Changing a minibinder at a strand edge of a Floccifex histidine phosphatase family protein

An exposed β-strand surrounded by polar and basic side chains is an awkward place to bind. Its backbone offers hydrogen bonds, but water already satisfies them, and a binder has to replace that water while accommodating the nearby charges. That was the problem posed by this site on a histidine phosphatase family protein from Floccifex. All structures here are models, and every statement about binding rests on computation rather than experiment.

Target sequence (possibly one domain of the protein): MRAYIVRHGQTLFNVKKIIQGWCDSPLTKTGIQQAIEAGKKLENVDFEWAYSSTSERAVDTMNLILKNRNVNTSHRKGLKEINFGMIDGESERVIFQTLKIDRNNVPDYGGESPAMALARFQKELLKISEKHSGNVLIVCHGGIMANLMRKYAPDVMEKVGHPIPNGSIFVFDIDTDFQYIDKM

Starting minibinder, 69 residues: MSTHEARPGLAITAEEVAAMPEGAEVEVPDADYDSPVTLRLLRITPDFYHFRLTAPNGDIEYLRIQRPR

Structure prediction before any mutation:
């Protein structure tokens, strides 16, 4: 399949710099606009199916992208962000700067390690790829996208930097392998 | 429409889906699992069937599938 992978629009917790794994917050007005703009970039892509994470921020972003489009959709738990466990909802500054926890190698804290989260995400993408040969929309999260990019497109990830901007669109060809194609 | 499965990997046809009343539940084989999933038809809108899929492990998927024209 050709996967068009989108980071959800800006949320309240993105603005507040709060760790947002499996906890959630609403899209901001900026986040809504970012989803609409992603939809415009994708308006001429004929999607066979669209998938989102089960997190409301991803579902809402997908619905805004697909507004007035008759595309089949599914919500998949395997597309969720890294489960940050006990640090979910904590200040990014406190955890990553004050306590000096490595943002790129966070302990699982009763959630997921980065390696566990990437394995889960890849497994879900491979399940989806077995179902589709055409274009597929995937709406998910910045941390899990950064992990995928570090593995399969490290030069692109280095250029983009962490955090991946809200509403960013990365294109992959996924079959048995993960091939970076483009950034839209 | 010549689609055998209403959703790829879910062992239910578009014809079988069209025969379901709102609120109906069926157990259906799914390629992602070793046991059947529970598929509940939540709502029929002009353009879509809306389902809740409950996996054997308790995971929930909400999906919408275009109605034939």
């Amino acid at each position: 399949m050709r996967a068009y992978i989108v980071r959800h629009g800006q949320t309240l917790f993105n603005v507040k710099k709060i760790i947002q794994g499996w906890c959630d917050s609403p899209l901001t007005k900026t986040g809504i606009q970012q989803a609409i703009e992603a939809g415009k970039k994708l308006e001429n892509v004929d999607f066979e199916w669209a998938y989102s994470s089960t997190s409301e921020r991803a579902v809402d972003t997908m619905n805004l992208i697909l507004k007035n489009r008759n595309v089949n959709t599914s919500h998949r738990k395997g597309l969720k962000e890294i489960n940050f466990g006990m640090i979910d909802g904590e200040s990014e500054r406190v955890i990553f700067q004050t306590l000096k926890i490595d943002r790129n190698n966070v302990p699982d804290y009763g959630g997921e390690s980065p390696a566990m989260a990437l394995a889960r995400f890849q497994k879900e993408l491979l399940k989806i790829s077995e179902k589709h040969s055409g274009n597929v929309l995937i709406v998910c999260h910045g941390g899990i996208m950064a992990n995928l990019m570090r593995k399969y497109a490290p030069d692109v990830m280095e250029k983009v930097g962490h955090p991946i901007p809200n509403g960013s669109i990365f294109v992959f060809d996924i079959d048995t392998d993960f091939q970076y194609i483009d950034k839209m | 429409m010549s689609t055998h499965e209403a959703r790829p990997g879910l062992a239910i046809t578009a014809e079988e889906v069209a025969a379901m009343p709102e609120g109906a539940e069926v157990e259906v084989p799914d390629a992602d699992y070793d046991s059947p999933v529970t598929l509940r038809l939540l709502r029929i809108t002009p353009d879509f069937y809306h389902f809740r899929l409950t996996a054997p492990n308790g995971d929930i998927e909400y999906l919408r599938i275009q109605r034939p024209r």

In the starting model, the binder's fourth strand ran alongside target strand residues T73 to H75, with binder Y62 and R64 pairing backbone to backbone. Binder D32, D59 and E61 formed salt bridges among the target's R76, K77 and K131. Binder R7, P8 and I65 lay against target W49, while binder D47, F48 and Q66 met target loop residue N70. Each candidate was made from, and compared with, the best design up to that point, called the reference.

1. A6G altered the binder's N-terminal loop, where the alanine only grazed target W49. The change was predicted to destabilize the complex, and it was dropped. Glycine stayed at the fringe of W49, and binder P8 picked up a contact with target H132. These contacts do not explain the loss, although glycine may have loosened the loop that presents R7 and P8.

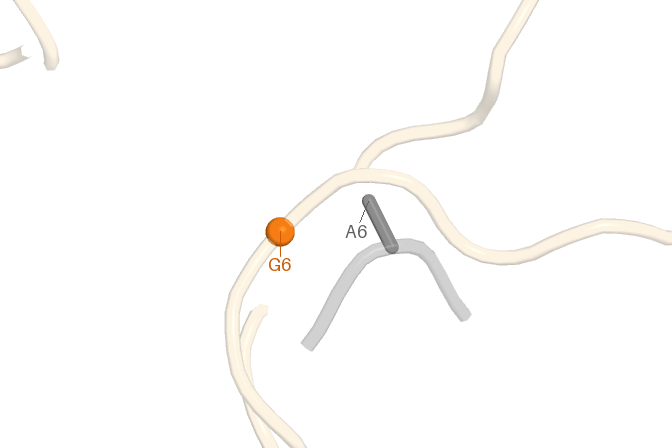
A6G in close-up, with the old side chain gray and the new one orange; target residues are blue in these views, but none is near enough to appear here. Throughout, dashed lines are the polar contacts of just the one model drawn; the text goes by what most predictions agree on, which may be fewer bonds.

2. In the same loop, P8F replaced a proline that rested against target W49 and K131. This candidate was predicted to destabilize the complex severely. It could not be docked with confidence, so its contacts are unknown. Proline is compact and restrains the backbone, and phenylalanine may have been both too bulky for the spot and unable to hold the loop's shape.

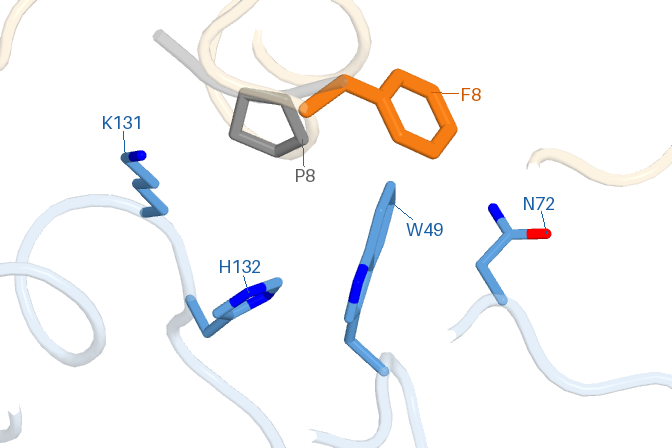
P8F shown with target W49, N72, K131 and H132.

3. E61K reversed a charge on the binder's fourth strand. The glutamate had lain against target S74 and R76, hydrogen bonding to the serine and forming a salt bridge with the arginine. A large destabilization was predicted, and no reliable binding arrangement emerged. Lysine probably turned the attraction to R76 into repulsion, in a region where target K77 adds further positive charge.

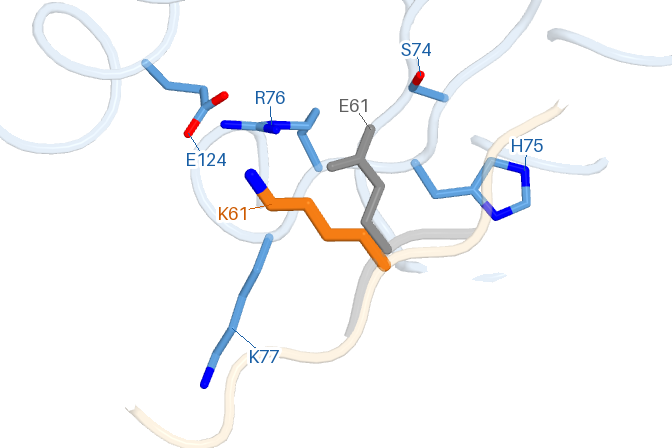
E61K laid onto the earlier design's pose, with target S74, H75, R76, K77 and E124.

4. E61D shortened the same glutamate, the partner of target S74 and R76, by one methylene. It was predicted to stabilize the complex and became the new reference. Aspartate kept the S74 hydrogen bond and the R76 salt bridge, and it also touched target H75 and hydrogen bonded to its backbone. Binder Y62 lost its own backbone bond to H75. The shorter acid probably held its carboxylate closer to the target strand, with less flexibility to give up on binding.

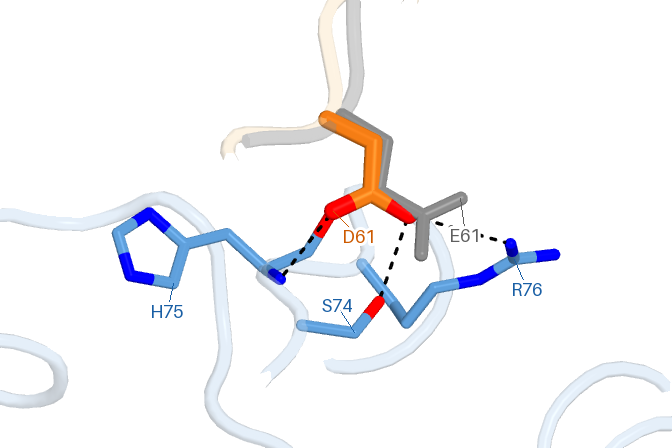
E61D beside target S74, H75 and R76.

5. Farther along the binder strand, Q66E turned an amide into an acid. The glutamine sat against target N70, and its backbone hydrogen bonded to target N72. The prediction was a less stable complex. Glutamate retained both interactions and added a hydrogen bond to N70, so no missing contact accounts for the result. One possibility is that stripping water from a carboxylate, with no salt bridge in return, cost more than the new bond supplied.

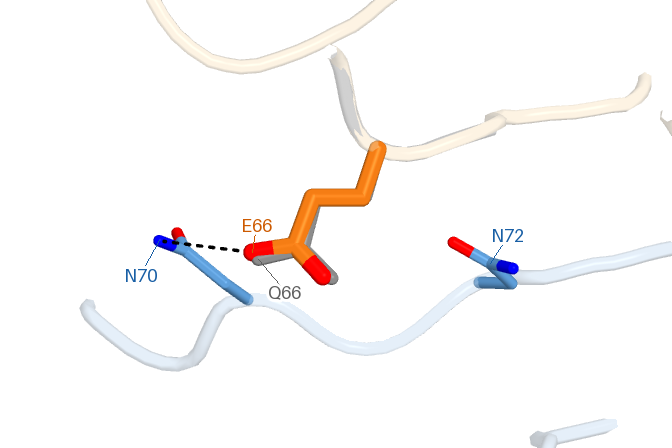
Q66E with target N70 and N72.

6. I60N put a polar residue on the fourth strand in place of an isoleucine that had only marginal contact with target T54 and H75. The complex was predicted to be strongly destabilized. Asparagine was just as peripheral; binder Y62 regained its backbone bond to H75, and binder D47 lost touch with target N70. A direct interface effect seems insufficient for so large a loss. Isoleucine may instead have supported the binder's own sheet through hydrophobic packing.

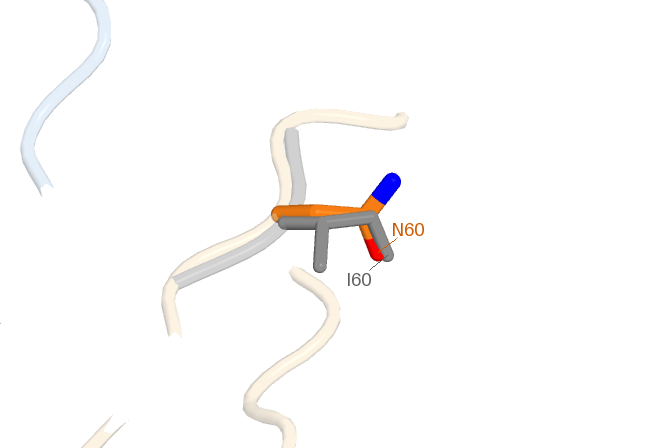
I60N, with no target residue near enough to be drawn.

7. R7Y removed a positive charge from the binder's N-terminal loop. The arginine lay against target W49 but also close to the like-charged target R76. The change was predicted to destabilize the complex. Tyrosine still contacted W49 and the like-charge pairing was gone, which leaves the result unexplained by the contacts alone. Arginine can form a cation–π interaction with tryptophan, and that may have outweighed the repulsion.

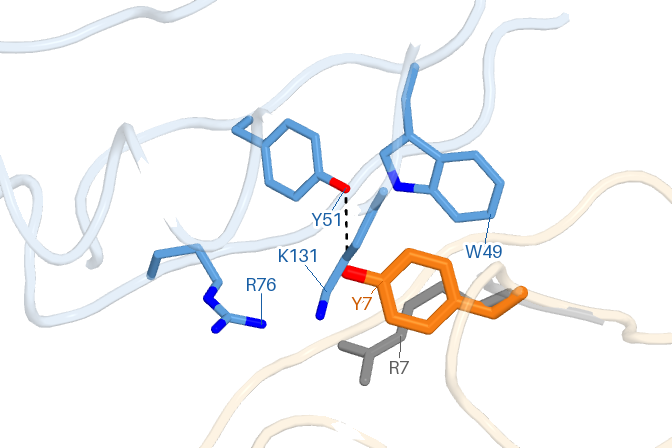
R7Y among target W49, Y51, R76 and K131.

8. Y62E exchanged a tyrosine on the fourth strand, whose contact in the reference was with target H75, for an acid. Destabilization was predicted, and the tyrosine stayed. Glutamate only skimmed target T73, S74 and H75 and formed no salt bridge. The ring probably offered better surface coverage or better support for the strand, and the site's basic character did not make up for its loss.

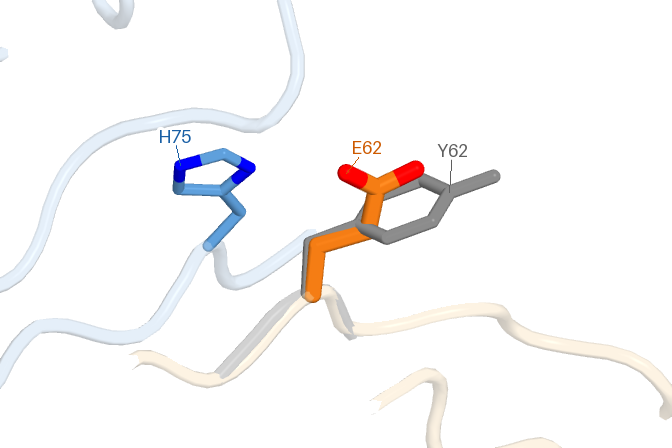
Y62E next to target H75.

9. D32L neutralized a binder loop aspartate that formed salt bridges with target R76 and K131. The models predicted a sharp loss of complex stability and could not settle on a trustworthy pose. Leucine is similar in size to aspartate but cannot pair with either charge. The likely cause was the loss of an electrostatic anchor spanning the target's strand and a neighbouring helix.

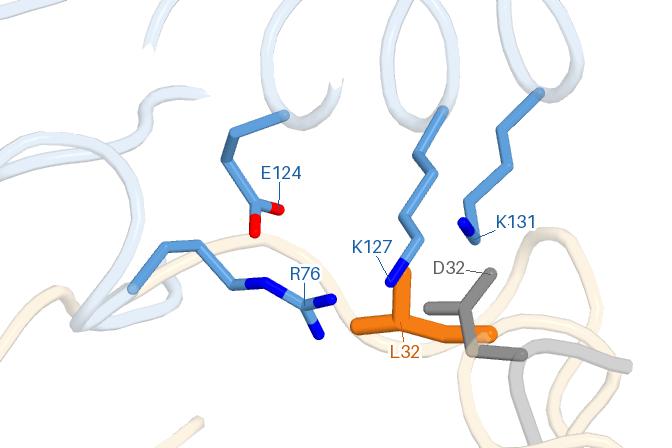
D32L overlaid on the earlier design's pose, with target R76, E124, K127 and K131.

10. R64T shortened a residue in the paired stretch of the binder strand. The arginine lay along target T73, shared a backbone hydrogen bond with it, and reached over to bond with the backbone of target V71. This candidate was predicted to destabilize the complex. Threonine preserved the backbone pairing and added a hydrogen bond to T73, but lost the link to V71. Binder Y62 recovered its backbone bond to H75, while binder D47 left N70. Arginine's long reach into the target loop was apparently worth more than these local gains.

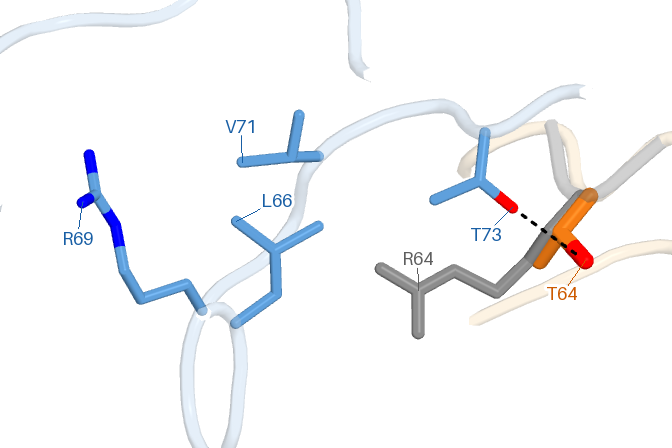
R64T with target L66, R69, V71 and T73.

11. H4R changed a histidine near the binder's N-terminus that had no persistent contact with the target. Predicted stability was essentially unchanged, and the reference kept its histidine. Arginine found no lasting partner either, as would be expected for a position left in solvent.

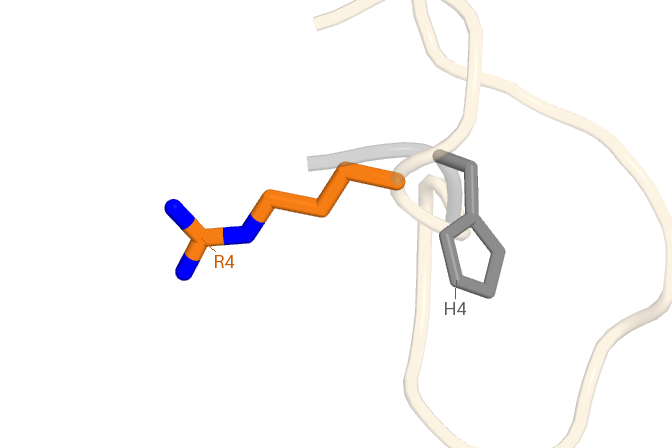
H4R, with no target residue within drawing range.

12. Y62S returned to the binder tyrosine that leaned on target H75, this time substituting a small polar residue. It was predicted to destabilize the complex greatly. Serine made only glancing contact with target T73 to H75, and binder D47 lost its contact with N70. Both replacements at this position removed the ring, and the one with less bulk fared worse. That suggests a need for a large side chain, whether to cover the target or to brace the binder's sheet.

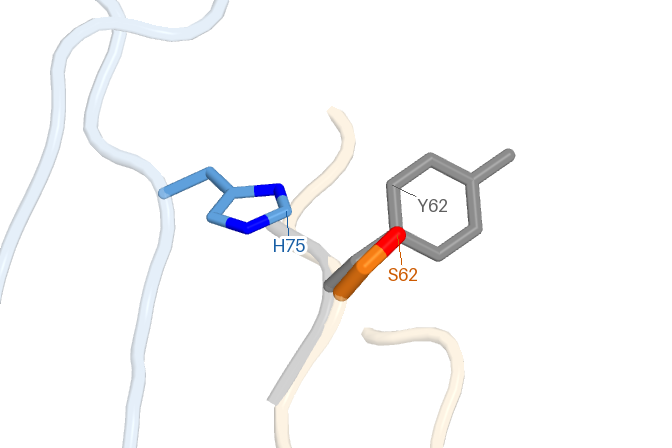
Y62S beside target H75.

13. D61A removed the binder carboxylate that hydrogen bonded to target S74 and the H75 backbone and paired with R76. A major destabilization was predicted, with no dependable pose to inspect. Alanine introduces no repelling charge, so losing the acid appeared to be damaging in itself. That fits the whole series at position 61, where both acids gave a confident complex and neither lysine nor alanine did.

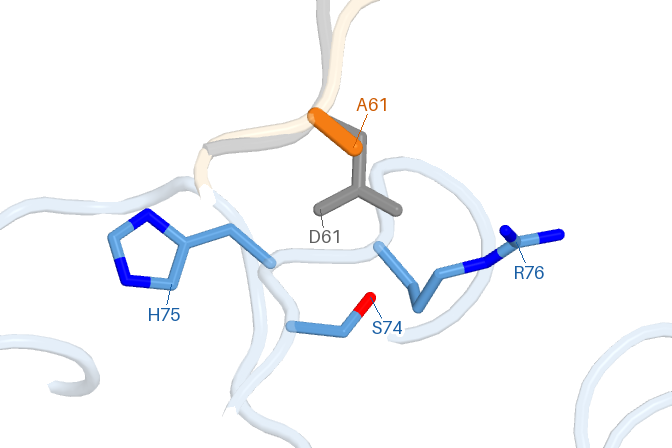
D61A superimposed on the earlier design's pose, with target S74, H75 and R76.

14. I60L swapped the binder isoleucine at the margin of target T54 and H75 for its isomer. The complex was predicted to be neither stabilized nor destabilized appreciably, so isoleucine remained. Leucine brushed the same target residues. Set beside I60N, this suggests that hydrophobic character mattered here more than the exact branching.

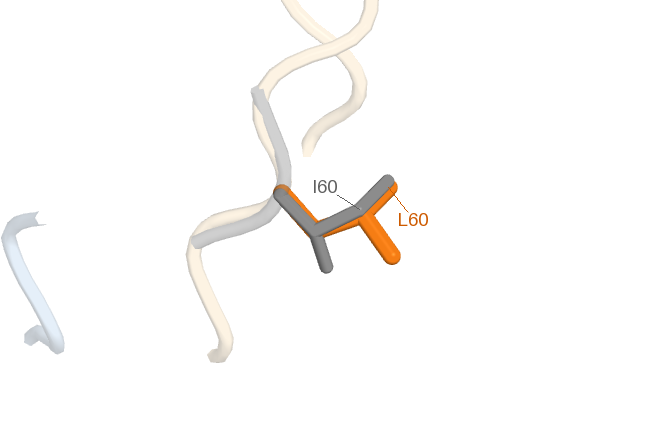
I60L, without any target residue close enough to show.

15. L63F enlarged a hydrophobic residue on the fourth strand that rested against target S74. The change was predicted to stabilize the complex, and it was carried forward. Phenylalanine kept the S74 contact, binder I65 gained one with target N72, and binder Y62 lost its contact with H75. The larger ring may have filled the space better and slightly reseated the strand. Since the design improved without the Y62–H75 contact, the tyrosine's value may have lain partly within the binder.

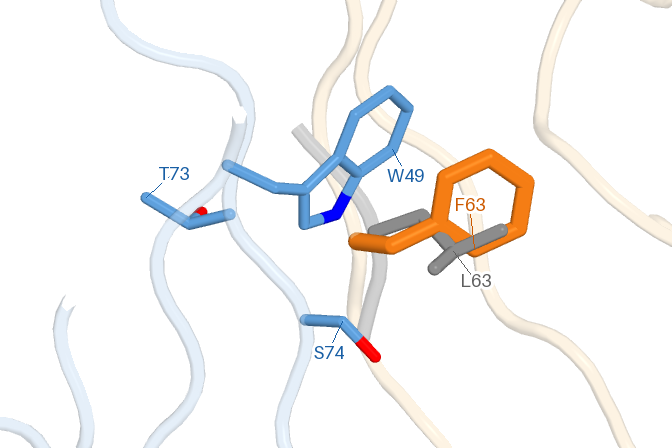
L63F with target W49, T73 and S74.

The best design overall carried E61D/L63F. Its modelled interface was confident, and it was predicted to form a far more stable complex than the starting design.

Final sequence: MSTHEARPGLAITAEEVAAMPEGAEVEVPDADYDSPVTLRLLRITPDFYHFRLTAPNGDIDYFRIQRPR

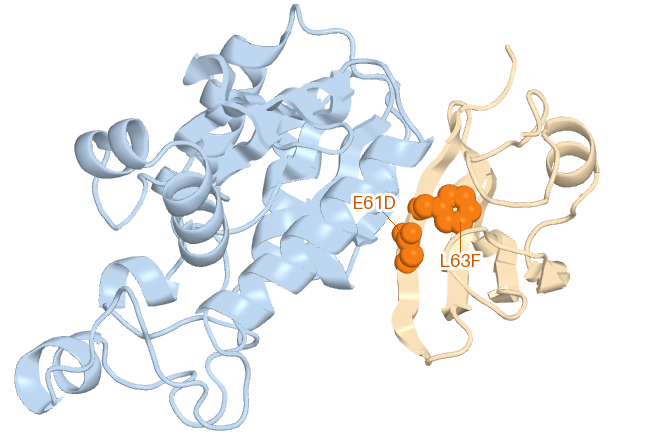
The whole final complex, with the target pale blue, the binder pale orange and the side chains that differ from the start as orange spheres.

For this target, the predictions favor a binder strand laid along T73 to H75, with acids placed precisely against the basic patch. Binder position 61 needs a carboxylate, preferably aspartate, to engage target S74, H75 and R76, and binder D32 should remain to bridge target R76 and K131. Along the strand, the models prefer phenylalanine at 63 over target S74, arginine at 64 reaching the target backbone at R69 and V71, and neutral glutamine at 66 beside target N70. Binder R7 and P8 suit the surface around target W49. The binder's D59 salt bridge to target K77 and its D47, F48 and I65 contacts were also in the final model, but those residues were never varied.

The predictions also favor a hydrophobic residue at binder position 60 and tyrosine at 62, despite their limited contact with the target. They argue against glycine at 6, a bulky ring at 8, removing either anchoring acid, and adding acids at 62 or 66, where no salt bridge formed.